Nanobody variants against mug51

The target was the serine/threonine-protein kinase mug51 from Schizosaccharomyces pombe.

Target sequence: MPALLKINKKKNGQTKIDRLFSKRRKTSLAIEKNHSKASMCTGQSPLNIISYNVPPLIVLRNKTIRNSIEVLVEEMFRDIQMRQQTNVLVAQCPRMIVETQLIGLFQSNYTSVAEELEQSIRTGDIRRLYLNRSDKFCGESCLILRPEFDKLFTYYLCKFKDQEHIYTLIFKLHKLLIENPLPSYTSEELKFNWEERRLLISMGFLILAGTDSYGISLPNLGIFTHILRNSRNDLSNYLKKRPYREVIESSLYNRNVSVACKKKNEAFFGWKFRLCDAIGAGLVDSFMTTCGRAFRLTKKGLEMKF

Starting nanobody, numbered sequentially along the chain: EVQLVESGGGLVQPGGSLTLSCAASGFEFRYYMMAWYRQAPGKKRELVAGIEYSGETVYMDSVKGRFTISRDNAKNSVYLQMNSLRAEDTAVYYCATDLHGFHNTRYEGMFDLWGQGTLVTVSS

A model of the two together, with the target as the first chain:
Amino acid sequence: MPALLKINKKKNGQTKIDRLFSKRRKTSLAIEKNHSKASMCTGQSPLNIISYNVPPLIVLRNKTIRNSIEVLVEEMFRDIQMRQQTNVLVAQCPRMIVETQLIGLFQSNYTSVAEELEQSIRTGDIRRLYLNRSDKFCGESCLILRPEFDKLFTYYLCKFKDQEHIYTLIFKLHKLLIENPLPSYTSEELKFNWEERRLLISMGFLILAGTDSYGISLPNLGIFTHILRNSRNDLSNYLKKRPYREVIESSLYNRNVSVACKKKNEAFFGWKFRLCDAIGAGLVDSFMTTCGRAFRLTKKGLEMKF
Amino acid sequence: EVQLVESGGGLVQPGGSLTLSCAASGFEFRYYMMAWYRQAPGKKRELVAGIEYSGETVYMDSVKGRFTISRDNAKNSVYLQMNSLRAEDTAVYYCATDLHGFHNTRYEGMFDLWGQGTLVTVSS
């Protein structure tokens, strides 16, 4: 058997790995029952990370979308806390998920739950919040459960308790959003005058998404936009430098990453949650190998600028 | 200690130049929008310039083309380069950020961390 590393990367630097992985991807449903065999090839993490950090799809299959989001948020922020983050950024991050994390978690099954998600948004059990960059909608959204949404509004009401005009404005907005939850609002539906809407935009509670269309946001979501961009840029840049733009998942767990937190091994989101986002945003494909799950940068991931 | 400390203010003649600095400590500076405000005697405090974590900037109309805001995340510092100074630029200049509302707010009342201010006097 010749050395596996004698592969010529020019012409016969061929996609031999791709062909082998494609074949195994075509049988991935059967292979999912044999994941433990694939993980025996290399220095797999001593933790059963698939079971601990991101709930397996099977665990989520019999839960409502609301409960699935709740479990995902709990596991993600538990993972952050266990890594002993002392960064003020970690303490201030709202407890929510990026919508692409949910898409990446469900993958091909996402279509079957998307209608349930939209219904839960229209009942107000889940709120879609829009991320902005430089006062513009950045094209990404987050999902927050009503209890956390209400807690964040309570924080801002407390912050402005001694400024009666501002307090009243925030209180009215919160009440409107609870009583009439919509994906977006017109000026007539909001029932605020132009100066009030300008003030809410300047504070970060509203985003102007069109001529007479307002999306809902929060002043503290800029941290999430920053974390997301850093996470995606770091992954894309790392994979661009890899052979075939591929990586085995276990190799990522040992990589020193200076994302949001600045300290080695203290990246804000754990790799499992970062990978869910990347899959859901279409930046990577996932597939099984004899050495475990692997990821390959897509054309979108290669060409995406964040 | 979480703080902002301005420096670089002083007396300068009309048409002159001055660079203000603001040193941040006690928080992870690179994730925060930073702003310069100024307050002339008897006037309301006003936004002069702001810089987002991404490097994108905003300026009030009267300082566009004359003032430049920049940041150095390695030194936890934000700067205001002021050129072609005028008597109307005389004010106490403040560095500010919002530790709890992060990014994309321009509402002065949202800012919860302020420096002590540095005086800029433009006079002949």
């Amino acid at each position: 058997m010749p050395a596996l590393l004698k592969i010529n990367k020019k012409k016969n630097g061929q996609t031999k790995i791709d062909r082998l992985f494609s074949k195994r991807r075509k049988t991935s449903l059967a292979i999912e029952k044999n994941h433990s065999k694939a993980s025996m090839c290399t220095g797999q993490s001593p933790l059963n990370i698939i079971s601990y950090n991101v709930p397996p799809l099977i665990v989520l299959r019999n839960k409502t979308i609301r409960n699935s989001i709740e479990v995902l948020v709990e596991e993600m922020f538990r993972d952050i806390q266990m890594r002993q983050q002392t960064n003020v950024l970690v303490a201030q991050c709202p407890r929510m998920i990026v919508e692409t994390q949910l898409i990446g978690l469900f993958q091909s099954n996402y279509t079957s739950v998307a209608e349930e998600l939209e219904q839960s948004i229209r009942t107000g059990d889940i709120r879609r919040l829009y991320l902005n960059r430089s006062d513009k909608f950045c094209g990404e959204s987050c999902l927050i459960l009503r209890p956390e949404f209400d807690k964040l509004f309570t924080y801002y009401l407390c912050k402005f308790k001694d400024q009666e005009h501002i307090y009243t404005l925030i209180f009215k907005l919160h009440k409107l959003l609870i009583e009439n939850p919509l994906p977006s609002y017109t000026s007539e539906e909001l029932k605020f005058n132009w100066e009030e809407r300008r003030l809410l935009i300047s504070m970060g509670f509203l985003i102007l998404a069109g001529t007479d269309s307002y999306g809902i946001s929060l002043p503290n979501l800029g941290i999430f936009t920053h974390i997301l961009r850093n996470s995606r840029n770091d992954l894309s840049n790392y994979l661009k430098k890899r052979p075939y733009r591929e990586v085995i998942e276990s190799s990522l767990y040992n990589r020193n990453v200076s994302v949001a937190c600045k300290k080695k091994n203290e990246a804000f989101f754990g790799w499992k949650f970062r990978l869910c986002d990347a899959i859901g945003a279409g930046l990577v494909d996932s597939f099984m190998t004899t050495c475990g799950r692997a990821f390959r940068l897509t054309k979108k991931g290669l060409e995406m600028k964040f | 200690e979480v703080q902002l400390v301005e420096s670089g203010g002083g007396l300068v003649q009309p048409g002159g130049s001055l660079t203000l600095s603001c040193a941040a400590s006690g928080f992870e500076f690179r994730y925060y929008m930073m702003a310069w405000y100024r307050q002339a005697p008897g006037k309301k405090r006003e936004l002069v310039a702001g810089i987002e974590y991404s490097g994108e900037t905003v300026y009030m109309d009267s300082v566009k083309g004359r003032f430049t805001i920049s940041r150095d995340n390695a030194k936890n510092s934000v700067y205001l380069q002021m050129n072609s100074l005028r008597a109307e630029d005389t004010a106490v200049y403040y560095c500010a950020t919002d530790l709890h509302g992060f990014h994309n707010t321009r509402y002065e009342g949202m800012f919860d961390l302020w420096g002590q201010g540095t005086l800029v006097t433009v006079s002949s």

All structures and binding effects described here were computed rather than measured.

The R106D variant was predicted to bind the target worse. In the parent, CDR3 residue R106 formed a salt bridge with target D135 and a backbone hydrogen bond with target S202. The variant could not be placed reliably, perhaps because the new carboxylate was repelled by D135. The starting design remained the parent.

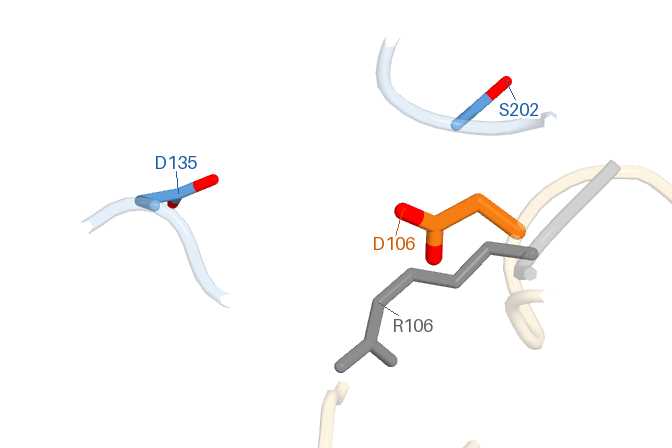
R106D beside target D135 and S202, with the old side chain gray, the new one orange and target residues blue. Throughout, dashed lines are the polar contacts of just the one model drawn; a bond that most other predictions lack is treated as absent in the text.

If Y31W was made, the binder was expected to bind far worse. The parent's Y31, in CDR1, lay against target L89 and H226, whereas tryptophan left the binding mode uncertain. The larger ring may have fitted this site poorly. The edit was dropped.

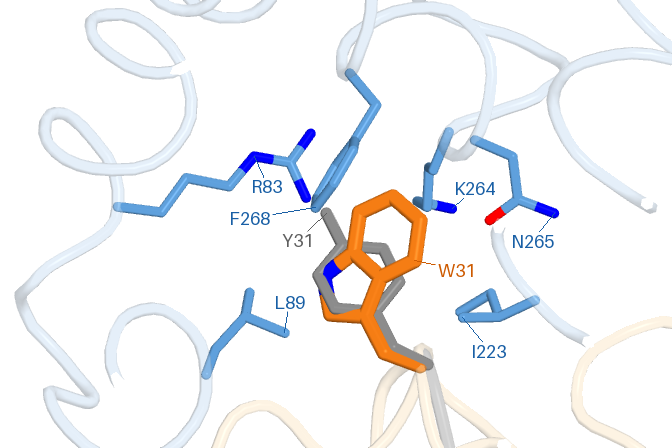
Y31W near target L89, I223, K264 and N265, with the old binder laid onto the new pose.

With R106W, the binder was predicted to bind more avidly. CDR3 gave up the arginine's bonds to target D135 and S202, and the tryptophan found no lasting partner. The pose shifted, and binder Y107 lost its contact with target I166. These contacts did not explain the gain, though they suggested that the salt bridge was dispensable. This variant became the parent.

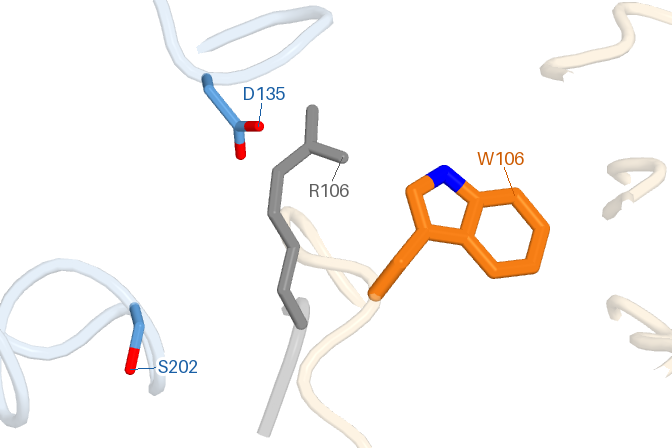
R106W with target D135 and S202.

The variant carrying Y31Q, H103A and T105A lost predicted affinity. In CDR1, Q31 kept the tyrosine's contact with target L89 but not V88. In CDR3, position 103 traded a glancing contact with target P219 for a backbone hydrogen bond to N220. Binder A105 touched target M203 and P219 but lacked the threonine's hydrogen bond to the S202 backbone. The binder also moved, breaking the salt bridge from its D98 to target K159. No single edit could be blamed, and none was kept.

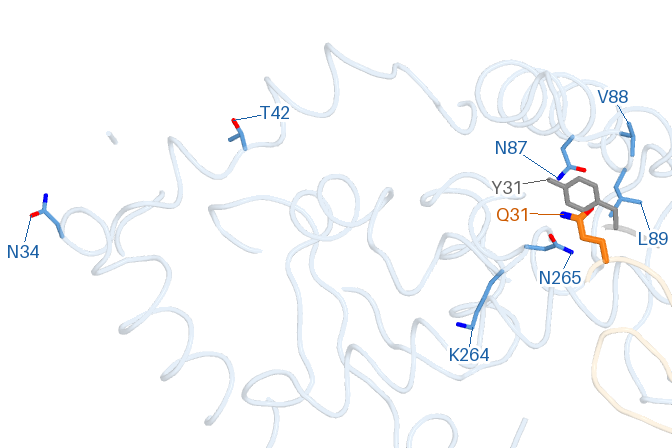
Y31Q near target N87, V88, L89 and N265.

The E28Y, F102Q and T105A variant bound about as well as the parent in the predictions. In CDR1, E28 had only grazed target V88, while Y28 rested on target T86 and N265 and hydrogen-bonded to K264 and N265. In CDR3, Q102 left the phenylalanine's site on target L89 and I223 to touch P219 and hydrogen-bond to Y156. Binder A105 kept target M203 but lost the bond to S202. In the shifted pose, gains in CDR1 may have offset losses in CDR3. The parent was retained.

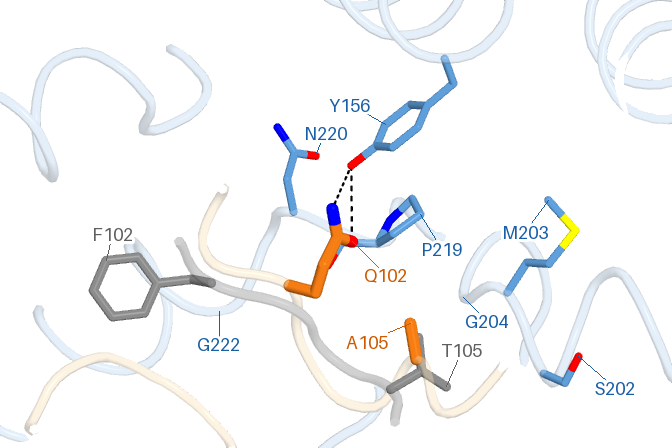
F102Q and T105A among target Y156, S202, M203 and P219.

When Y31I, D98N and G109W were made together, the binder was expected to bind far worse. The parent's Y31 had covered target V88 and L89, while in CDR3 its D98 paired with target K159 and its G109 brushed K159 and F160. No dependable pose emerged. Losing the ring, removing the charge or crowding the glycine site could each have contributed. All were discarded.

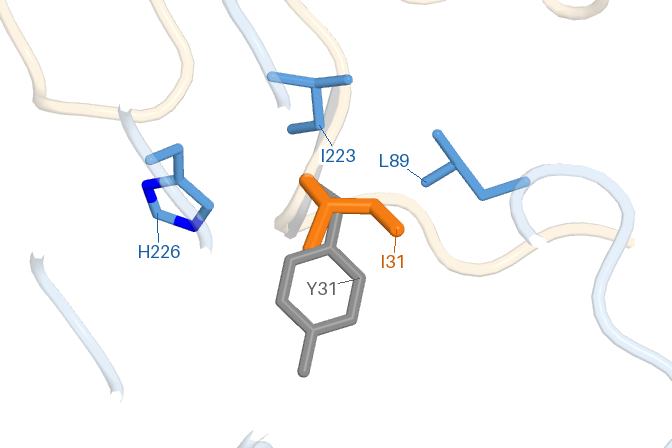
Y31I near target L89, I223 and H226, with the old binder superimposed on the new pose.

With E52T, E56D and T105V, the modelled binder bound slightly more avidly. In CDR2, position 52 had no stable contact before or after, and D56 preserved the salt bridges to target R133 and R229. In CDR3, V105 stayed against target M203 without the hydrogen bond to S202. The pose shifted, and binder S54 gained a hydrogen bond to target R229. Valine plausibly suited the nonpolar methionine, but its effect was not isolated. This variant became the parent.

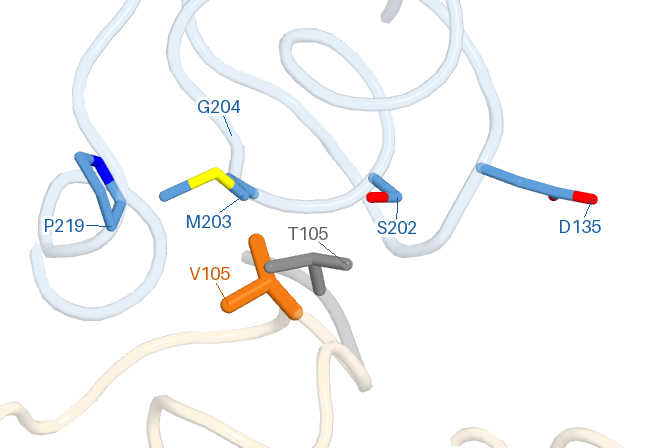
T105V beside target S202, M203 and P219.

The D56E and W106H variant lost much of its predicted affinity. The parent's D56 had bridged to target R133 and R229, and its W106 had no persistent contact. The variant had no trustworthy pose. Glutamate at 56 had made the same bridges in the previous parent, which cast some suspicion on W106H, but the contacts offered no explanation. Neither edit was kept.

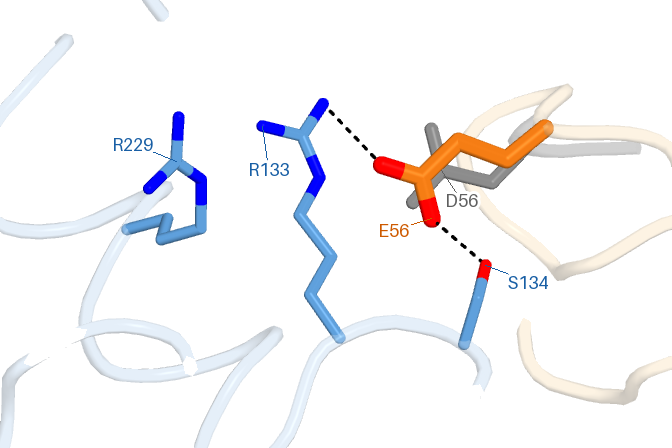
D56E beside target R133, S134 and R229.

The D56E and D98H variant was computed to bind far worse. It altered both the acid paired with target R133 and R229 and binder D98, which in this parent only skimmed target K159. Again the binder could not be placed with confidence. Removing a negative charge near the lysine may have hurt, although D56E, shared with the preceding variant, could also have been responsible. The parent stood.

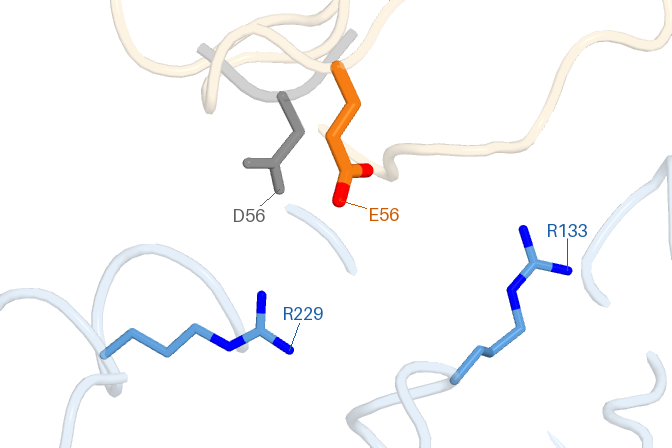
D56E with target R133 and R229.

If S54E and H103T were made, the binder was expected to bind far better. In CDR2, S54 had offered only a hydrogen bond to target R229. E54 formed salt bridges with target R133 and R229, and both hydrogen-bonded to and leaned on H226. In CDR3, T103 touched target P219 more lightly than histidine had. Binder D56 lost its bridge to R229, and the backbone of binder G101 gained a hydrogen bond to target Y155. A longer, acidic side chain reaching into a basic patch was a likely explanation, though the edits were not separated. Both entered the parent.

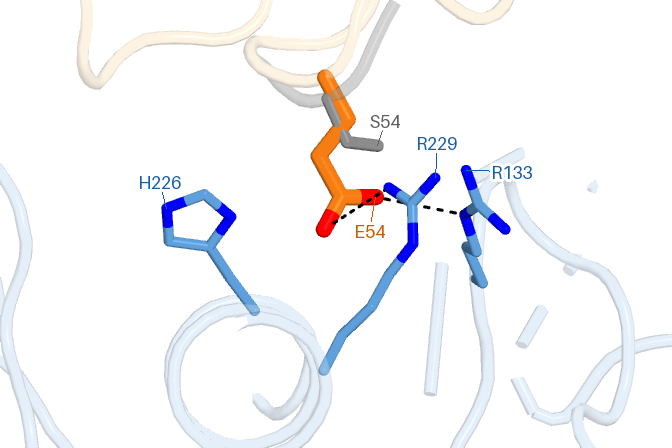
S54E among target R133, H226 and R229.

With E54S and G101I, the binder was predicted to bind far less avidly. It adopted a different pose, in which position 54 left target R133, H226 and R229 for N8 and K10. Binder I101 lay against target K159 and P219, without the glycine's backbone bond to Y155. Either the lost charge or the added bulk in CDR3 could have displaced the binder. Both edits were dropped.

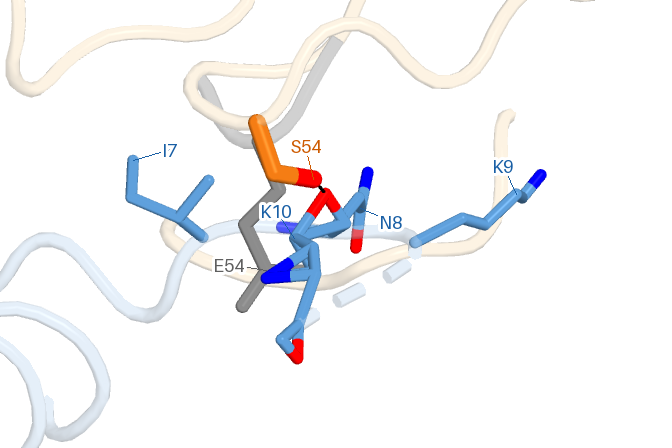
E54S near target I7, N8, K9 and K10, with the old binder laid onto the new pose.

The F102H variant roughly kept its predicted affinity. The parent's F102 sat against target L89, Q92 and I223. Histidine lost L89 but held the others and added a hydrogen bond to Q92, suggesting that this partly polar site accepted either ring. Elsewhere, binder R30 reached target K264 and N265, while binder E54 and D56 lost their bridges to target R133. The edit was not carried forward.

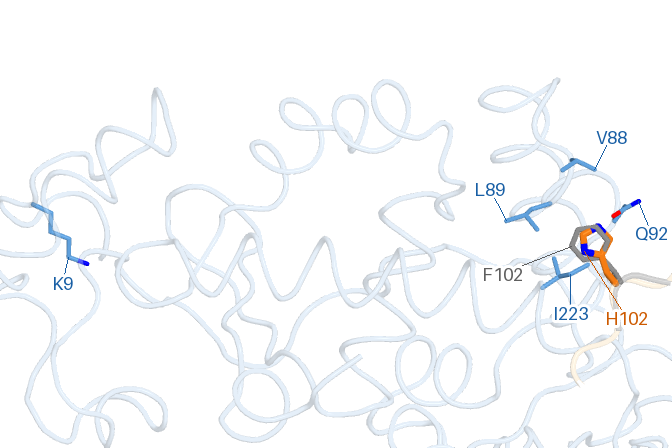
F102H beside target L89, Q92 and I223.

The E54Y and V105R variant was predicted to bind worse. Binder Y54 rested on target R133 and H226 and hydrogen-bonded to the S134 backbone, but the glutamate's salt bridges were gone. Binder R105 retained the valine's contacts with target M203 and P219, adding a salt bridge to D135 and hydrogen bonds to the S134 and I201 backbones. The lost charge at 54 may have outweighed these additions. The parent was unchanged.

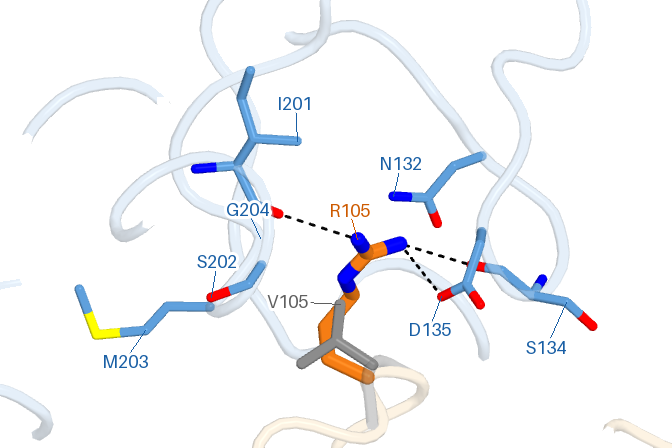
V105R among target S134, D135, I201 and M203.

If V105D was made, the binder was expected to bind far worse. Valine had nestled against target M203 and P219, and aspartate gave no reliable pose. A carboxylate was probably costly to bury on this nonpolar surface, close to target D135. The edit was discarded.

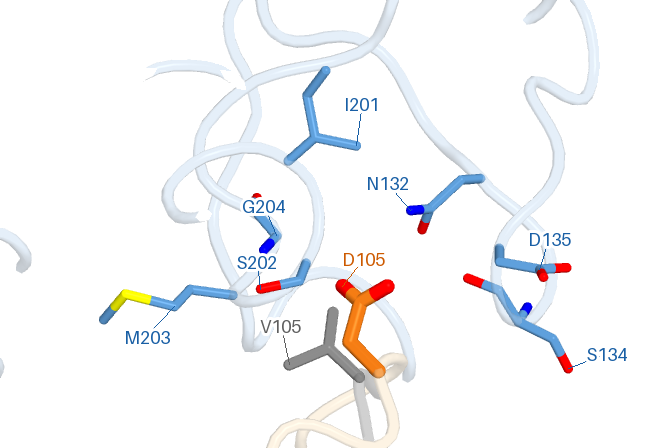
V105D near target D135, S202, M203 and G204.

The best design was the parent established by S54E and H103T. It carried E52T, S54E, E56D, H103T, T105V and R106W, had a confidently modelled interface, and was predicted to bind far better than the start.

Final sequence: EVQLVESGGGLVQPGGSLTLSCAASGFEFRYYMMAWYRQAPGKKRELVAGITYEGDTVYMDSVKGRFTISRDNAKNSVYLQMNSLRAEDTAVYYCATDLHGFTNVWYEGMFDLWGQGTLVTVSS

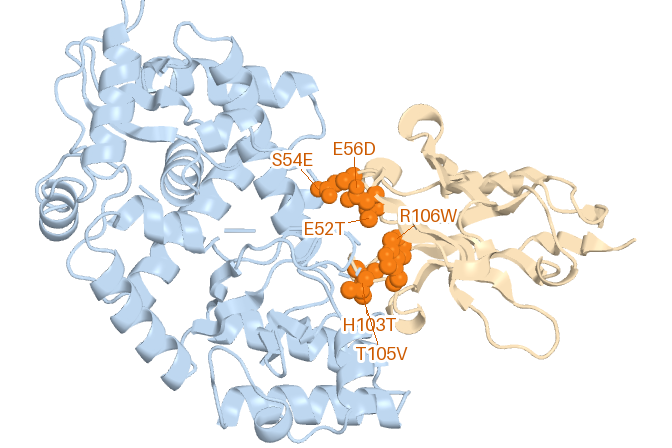
The final complex, with the target pale blue, the binder pale orange and side chains that differ from the start as orange spheres.

Overall, the predictions favored an acidic CDR2 facing target R133, H226 and R229, with glutamate at binder position 54 and aspartate at 56. In CDR1, they favored tyrosine at 31 against target V88, L89 and N265. In CDR3, they favored a compact, uncharged residue such as valine at 105 on target M203 and P219, and phenylalanine or histidine at 102 beside target Q92 and I223. Tryptophan was preferred at 106, for reasons the contacts did not reveal. Binder Y107 and M110 covered the hydrophobic surface around target F160 and M203, and binder Y53 lay on target H226, but these positions were never varied.

The predictions disfavored aspartate at binder positions 105 or 106, near target D135, and tryptophan at 31. On the less direct evidence of combined edits, they also favored keeping binder Y31 and E54, D98 opposite target K159, and the glycines at 101 and 109.